# Mutating a minibinder against a DOPA 4,5-dioxygenase family protein

The site on this DOPA 4,5-dioxygenase family protein poses a mixed chemical problem. Histidines lie beside small nonpolar patches, polar strand residues and side chains of both charges, so a binder has to cover the greasy surface while making up for any water it strips from the polar groups. Every structure and outcome here is computed, and none rests on a binding measurement.

Target sequence: MIMITGYHAHVYYDAPQRAEAQRLCETVRDRFSIAMGRLHDQAVGPHPRGSCQLTVSPEQFSDVIQWLIANRGGFTIFAHALSGDEIKDHTDHVIWLGPSEALDLSKL

Starting binder, a helical design of 80 residues: SPLSGALSRLAGLTPAEFREFMKEGGQEKLLEILKGVRERMKLSPEAQKKLDELVADAAMAYPDPAFVYASVKELVEAMR

This is the structural model for those sequences.
Amino acid sequence: MIMITGYHAHVYYDAPQRAEAQRLCETVRDRFSIAMGRLHDQAVGPHPRGSCQLTVSPEQFSDVIQWLIANRGGFTIFAHALSGDEIKDHTDHVIWLGPSEALDLSKL
Amino acid sequence: SPLSGALSRLAGLTPAEFREFMKEGGQEKLLEILKGVRERMKLSPEAQKKLDELVADAAMAYPDPAFVYASVKELVEAMR
Repeated sequence: MIMITGYHAHVYYDAPQRAEAQRLCETVRDRFSIAMGRLHDQAVGPHPRGSCQLTVSPEQFSDVIQWLIANRGGFTIFAHALSGDEIKDHTDHVIWLGPSEALDLSKL
Repeated sequence: SPLSGALSRLAGLTPAEFREFMKEGGQEKLLEILKGVRERMKLSPEAQKKLDELVADAAMAYPDPAFVYASVKELVEAMR
């Protein structure tokens, strides 16, 4: 049985859109009172580009995803569950808003 | 120093080993090491910046082990 304790949503961006991506993430952080990580300027871990992490409770996940669907603009967002199975969380327990991108799973 | 040695050992783990470390209470242990580094070691400006970034990544609720791992390696490199 899979237990989901939360979600990550990673907003991906290239350098020219960093400031706009930061504003998007800060808007979500403030609207939903959720945790926002720092902005990474390059690929780190499995992520293929610059990214910023949002951490979302199961209770708020539907509202956050619905807001992001409506408001993310052109930003690709990689959301995934936190189940304790890191590989499956990045392969099976995933939601992509926008086109999916290849992850470097060797970095997990 | 024992603190830089501890960080170097963490940087030498495989990604999978580091993920397991984080699942087994590693977040708290890492933050304790980093508190010691901040309080007891004199760091270059570059290493201080990497320390601050690592602390930010590691102190999140539900930190991403991959971000934390990359940040540990960057701090160790900056401390050389």

Each round mutates the incumbent, meaning the best design so far, and is judged against it.

Round 1. Phe67Leu replaces a ring in binder helix 5 that rests against target His10, His40, Val44 and His47. Predicted binding is essentially unchanged, and the starting design remains the incumbent. Leu67 keeps only the Val44 contact, which suggests that nonpolar cover there matters more than reaching the histidines.

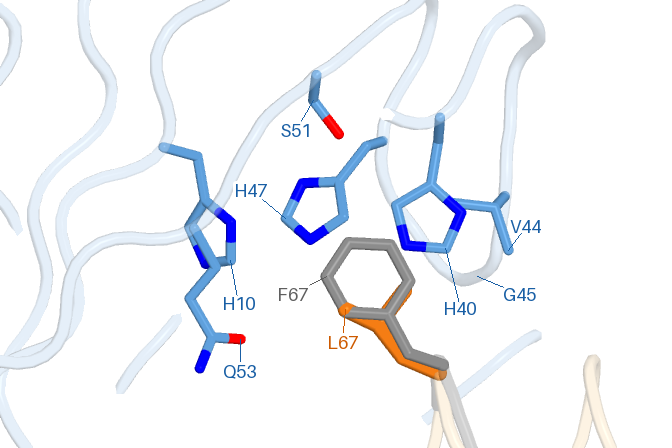
Phe67Leu, with the old side chain in gray, the new one in orange, and target residues including His10, His40, Val44 and His47 in blue. These views use one predicted model apiece and draw its polar contacts as dashes; the text follows the consensus of the predictions, so the two can differ.

Round 2. Asp57Glu/Phe67Thr lengthens a helix 4 acid that forms a salt bridge with target Arg38, and puts a small hydroxyl-bearing residue in place of the ring beside target Val44. Computed binding goes down sharply. The variant has no reliable placement on the target, so the fault could lie with altered salt bridge geometry, lost nonpolar cover or both.

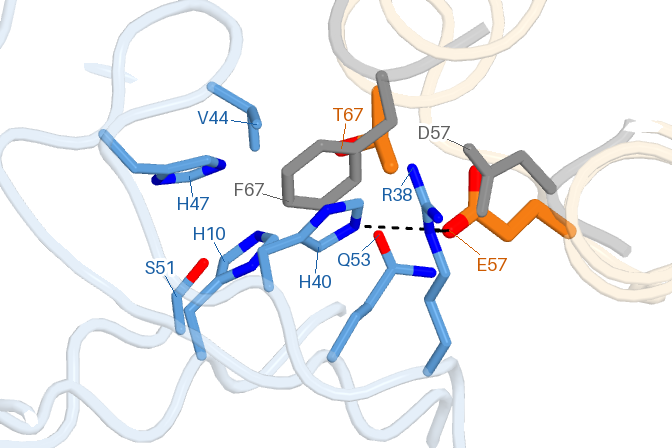
Asp57Glu/Phe67Thr with target Arg38, His10, His40, Val44 and His47.

Round 3. Glu53Asn shortens and neutralizes a helix 4 residue that lies against target Arg38 and pairs with its charge. The mutation is expected to help and is carried forward. Asn53 still touches Arg38, without the salt bridge. Because binder Asp57 already pairs with that arginine, a second acid may add more repulsion and desolvation cost than attraction.

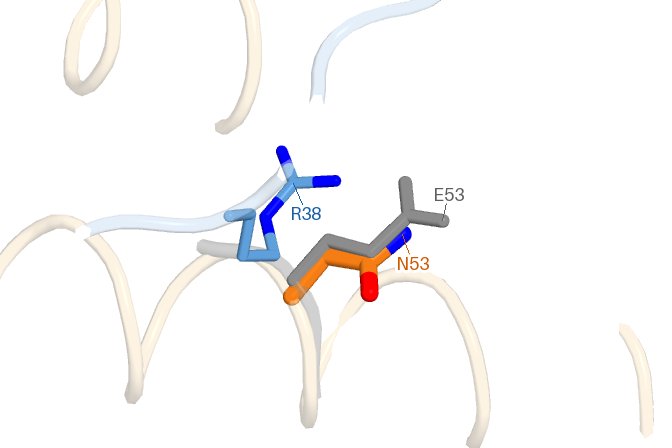
Glu53Asn beside target Arg38.

Round 4. Phe67Val puts a small branched hydrocarbon where the ring meets the target's histidines and Val44. The modelled interaction holds about level, so the incumbent keeps Phe67. Val67 retains Val44, and the backbone of binder Tyr62 gains a hydrogen bond to target Gln53. As with leucine, a modest nonpolar contact appears sufficient.

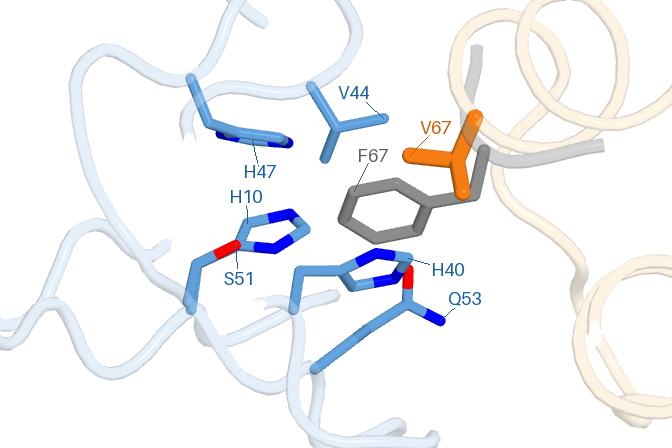
Phe67Val among target His10, His40, Val44, His47 and Gln53.

Round 5. Asp57Trp exchanges the acid paired with target Arg38 for a large aromatic group. Predicted binding is far weaker, and no dependable bound structure emerges. The likely cost is the loss of the arginine's remaining charge partner, although the bulk of the indole may also interfere.

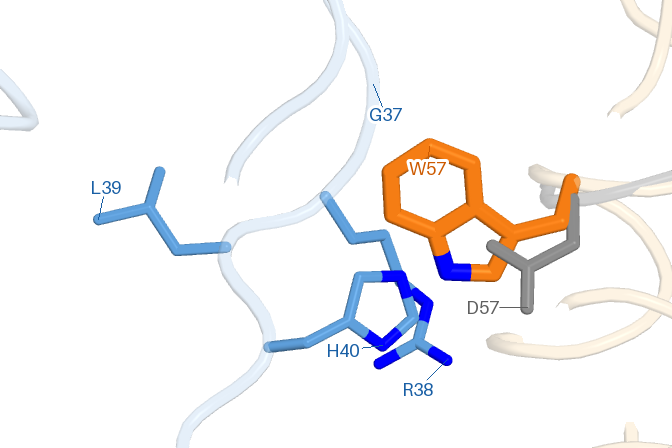
Asp57Trp, overlaid on the earlier design's pose, with target Gly37, Arg38, Leu39 and His40.

Round 6. Asn53Tyr replaces the small amide lying against target Arg38 with a phenol ring. This variant underperforms badly in silico. Its position on the target is too uncertain for contacts to be read, but a large ring could crowd the neighboring salt bridge between binder Asp57 and the arginine.

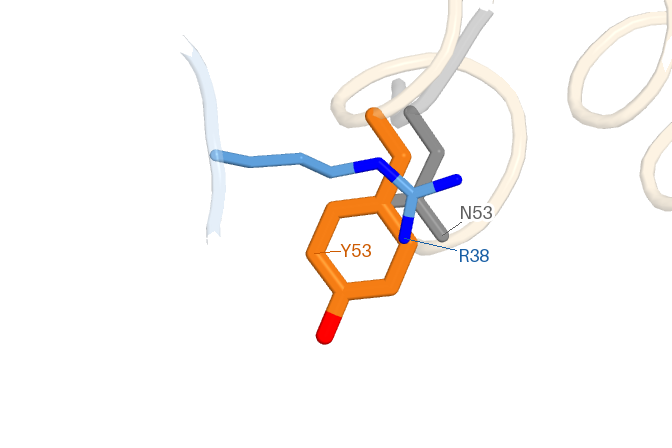
Asn53Tyr beside target Arg38.

Round 7. Phe67Asn brings a polar amide to the spot where the ring covers target Val44 and the nearby histidines. The modelled interaction gets much weaker, with no trustworthy binding geometry. Since leucine and valine are tolerated, polarity is a more plausible cause than reduced size: an amide is costly to bury without well-placed hydrogen bond partners.

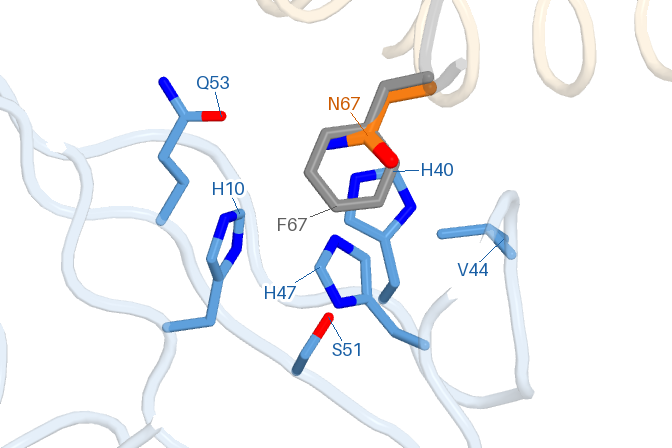
Phe67Asn with target His10, His40, Val44 and His47.

Round 8. Ala61Tyr/Phe67Met enlarges a binder loop residue that only grazes target Thr55 and swaps the ring in the target's histidine cluster for a flexible thioether. Computed binding goes down, and neither mutation is kept. The Tyr61 backbone hydrogen bonds to Thr55, and binder Met60 reaches target Gln53, while Met67 holds target His40 and Val44 but misses His10 and His47. The contacts do not reveal which mutation is responsible.

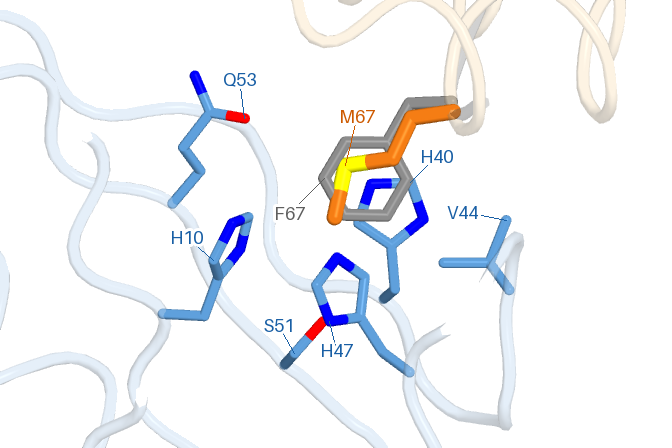
Phe67Met among target His10, His40, Val44, His47 and Gln53.

Round 9. Asn53Glu/Asp64Leu restores the acid next to target Arg38 and removes a binder loop carboxylate that hydrogen bonds to target His47. The pair is expected to hurt severely, and the complex cannot be modelled with confidence. Undoing round 3 probably explains part of the loss. The rest may come from pushing leucine into polar surroundings, though that mutation is not tested alone.

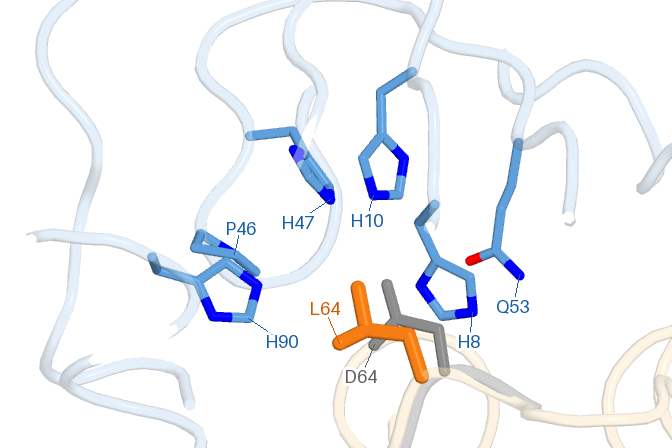
Asp64Leu with target His8, His10, His47, Gln53 and His90.

Round 10. Ala66Ser/Phe67Asp alters neighbors in helix 5: the alanine skims target Val44, Gly45, Pro46 and Lys107, and the ring sits against Val44 and the histidines. Predicted binding is much weaker. Ser66 stays peripheral, while Asp67 hydrogen bonds to target His40 but gives up Val44. Binder Tyr62 also loses its backbone hydrogen bond to target His8 and its contact with Leu82. A charge at a position suited to hydrocarbons is the likelier cause, though the serine may contribute.

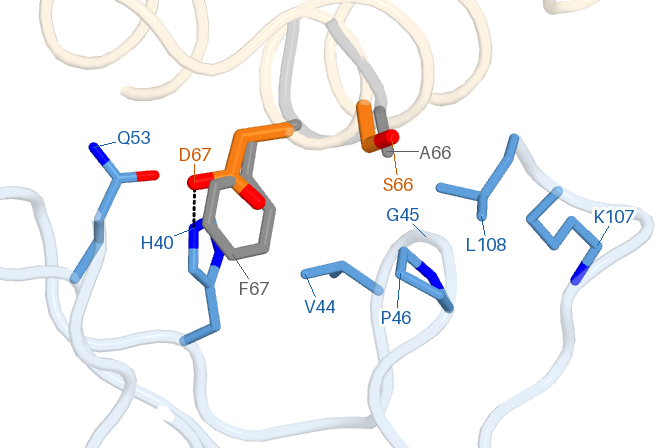
Ala66Ser/Phe67Asp with target His40, Val44, Gly45, Pro46 and Lys107.

Round 11. Lys23Leu removes a helix 2 amine that hydrogen bonds to the backbone of target Gly84. The variant underperforms the incumbent in silico. Leu23 merely brushes Gly84 and has no side-chain donor, so the missing hydrogen bond is the simplest explanation.

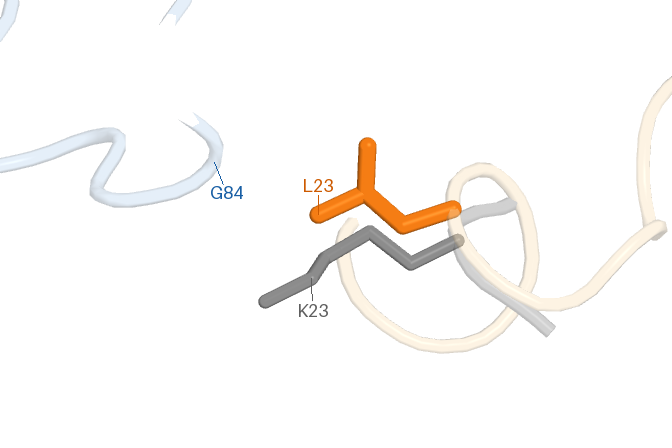
Lys23Leu beside target Gly84.

Round 12. Asn53Val trades the amide against target Arg38 for a hydrocarbon of similar size. Computed binding drops steeply, leaving no credible bound arrangement to inspect. Valine's branching is awkward in a helix, and together with the tyrosine result this suggests that the position prefers a compact polar side chain.

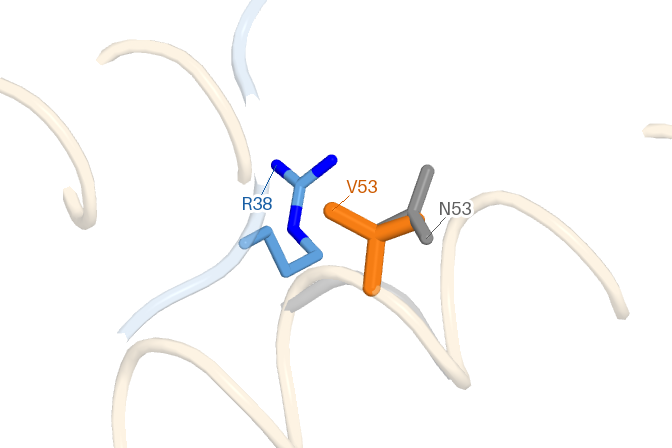
Asn53Val, overlaid on the earlier design's pose, beside target Arg38.

Round 13. Tyr62Met changes a binder loop residue whose ring lies on target Thr55 and Leu82 and whose backbone hydrogen bonds to target His8. The modelled interaction gets far stronger, making this variant the incumbent. Met62 preserves those contacts, reaches target Thr5 and adds a backbone hydrogen bond to target Gln53. Binder Met60 now touches Gln53 too, and the backbone of binder Ala61 bonds to Thr55. A slimmer, flexible side chain seems to let the whole loop settle against the target's strands.

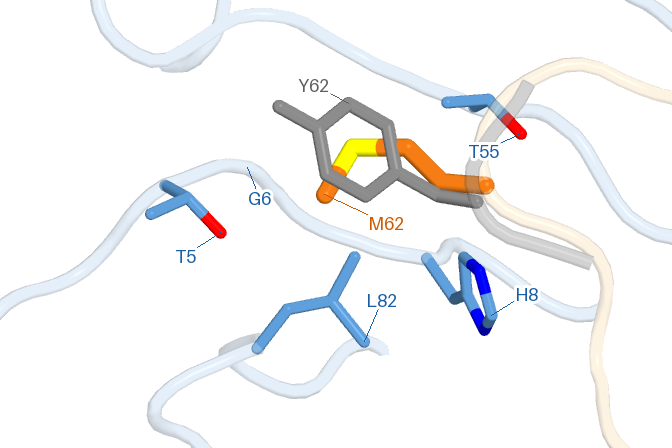
Tyr62Met with target Thr5, Gly6, His8, Thr55 and Leu82.

Round 14. Met60Phe/Phe67Trp enlarges both the methionine spread over target Ala35, Met36, Gly37 and Gln53 and the ring beside the target's histidines. Predicted binding is far weaker. Phe60 keeps its neighbors and adds target Thr55, and binder Asp57 lies closer against target Arg38. Trp67 retains target His40 and Val44 but exchanges His10 and His47 for Gly37 and Gln53. The contacts alone do not explain the loss, though either larger ring may strain the fit.

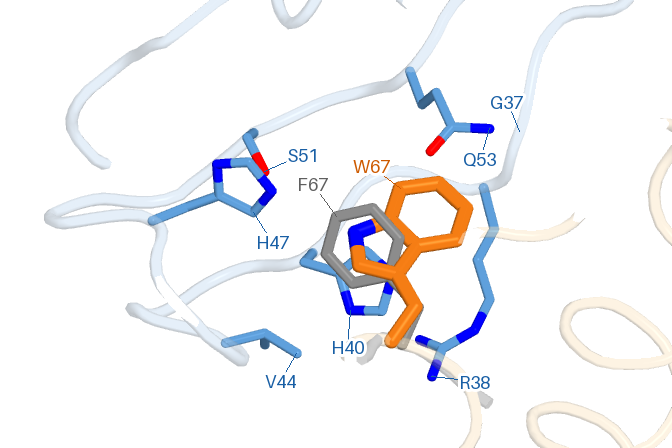
Phe67Trp with target Gly37, His40, Val44, His47 and Gln53.

Round 15. Ala61Pro/Asp64Ser acts on the binder loop. The Ala61 backbone hydrogen bonds to target Thr55, while Asp64 bonds to target His47 and, through its backbone, Gln53, and sits near the like charge of target Glu86. The variant outperforms the incumbent in silico, and both mutations are kept. Pro61 rests on target Ala35, Ser64 only grazes target His8 and Gln53, and binder Asp57 presses against target Arg38. The old residues' hydrogen bonds disappear, as does the contact of binder Met60 with Gln53. A stiffer loop, relief of charge repulsion or both may outweigh those losses.

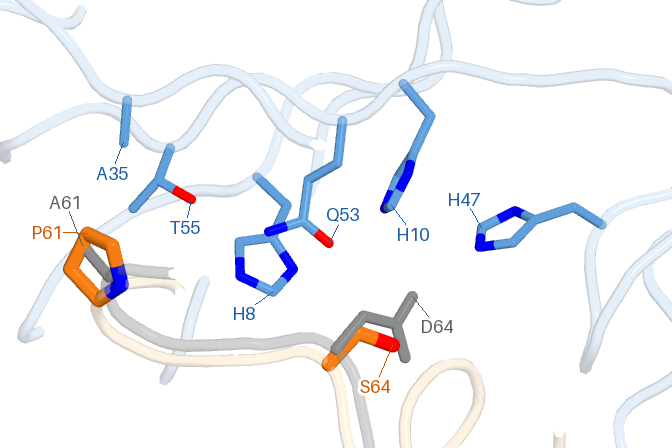
Ala61Pro/Asp64Ser with target His8, Ala35, His47, Gln53 and Thr55.

Round 16. Met62Arg/Pro65Ala replaces the methionine now lying on target Thr5, Gly6 and Leu82, along with a helix 5 proline touching target Glu86. Computed binding hardly moves, so the incumbent stands. Arg62 hydrogen bonds to the side chain and backbone of Thr5, contacts target Thr55 and Leu82, and keeps the backbone bond to target His8. Ala65 makes no lasting contact, while binder Lys23 settles against target Gly84. The new polar bonds may offset lost packing, but the two effects cannot be separated.

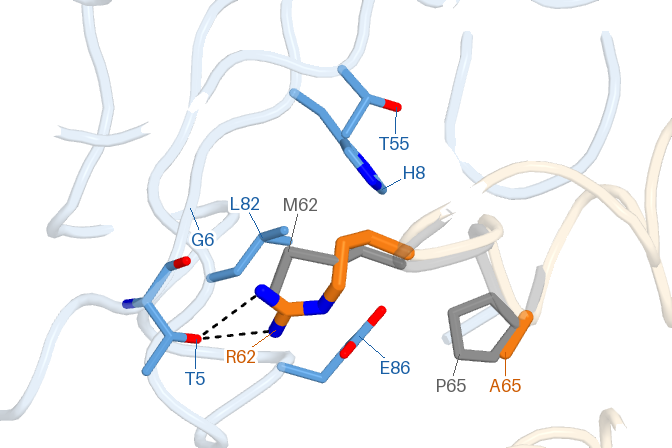
Met62Arg/Pro65Ala with target Thr5, Gly6, His8, Thr55, Leu82 and Glu86.

The best design overall is the incumbent from round 15, carrying Glu53Asn/Ala61Pro/Tyr62Met/Asp64Ser. Its predicted binding is far stronger than that of the start, and its interface is modelled with confidence.

Final sequence: SPLSGALSRLAGLTPAEFREFMKEGGQEKLLEILKGVRERMKLSPEAQKKLDNLVADAAMPMPSPAFVYASVKELVEAMR

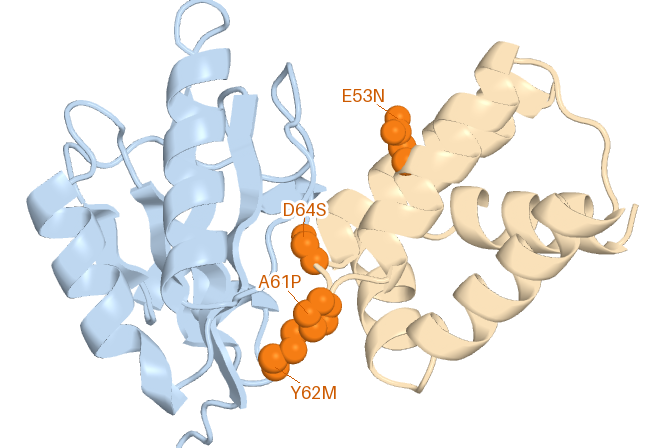
The whole final complex, with the target in pale blue, the binder in pale orange and the side chains that differ from the start as orange spheres.

Against this target, the predictions favor a binder loop that fits closely along the strands. Methionine at binder position 62 gives the largest predicted gain, covering target Thr5, Gly6 and Leu82 while its backbone bonds to His8. Arginine, also long and flexible, is tolerated there alongside Ala65. Binder Met60 and Pro61 cover the target stretch from Ala35 to Gly37, and Pro61 is favored jointly with a small, neutral Ser64.

Around target Arg38, the preferred arrangement is an aspartate at binder position 57, a compact polar asparagine at 53 and a hydrogen bond from Ser71. Binder position 67 calls for nonpolar cover of target Val44, which phenylalanine, leucine and valine supply about equally well. In helix 2, Lys23 is worth keeping as a donor to the backbone of target Gly84. Binder Pro15 and Arg19 add contacts with target Lys107, Glu86 and Leu108, though, like Ser71, they are untested.

The predictions disfavor tyrosine or valine at binder position 53, tryptophan at 57, leucine at 23 and polar side chains at 67. Paired mutations also caution against leucine at 64 and against enlarging 60 and 67 together.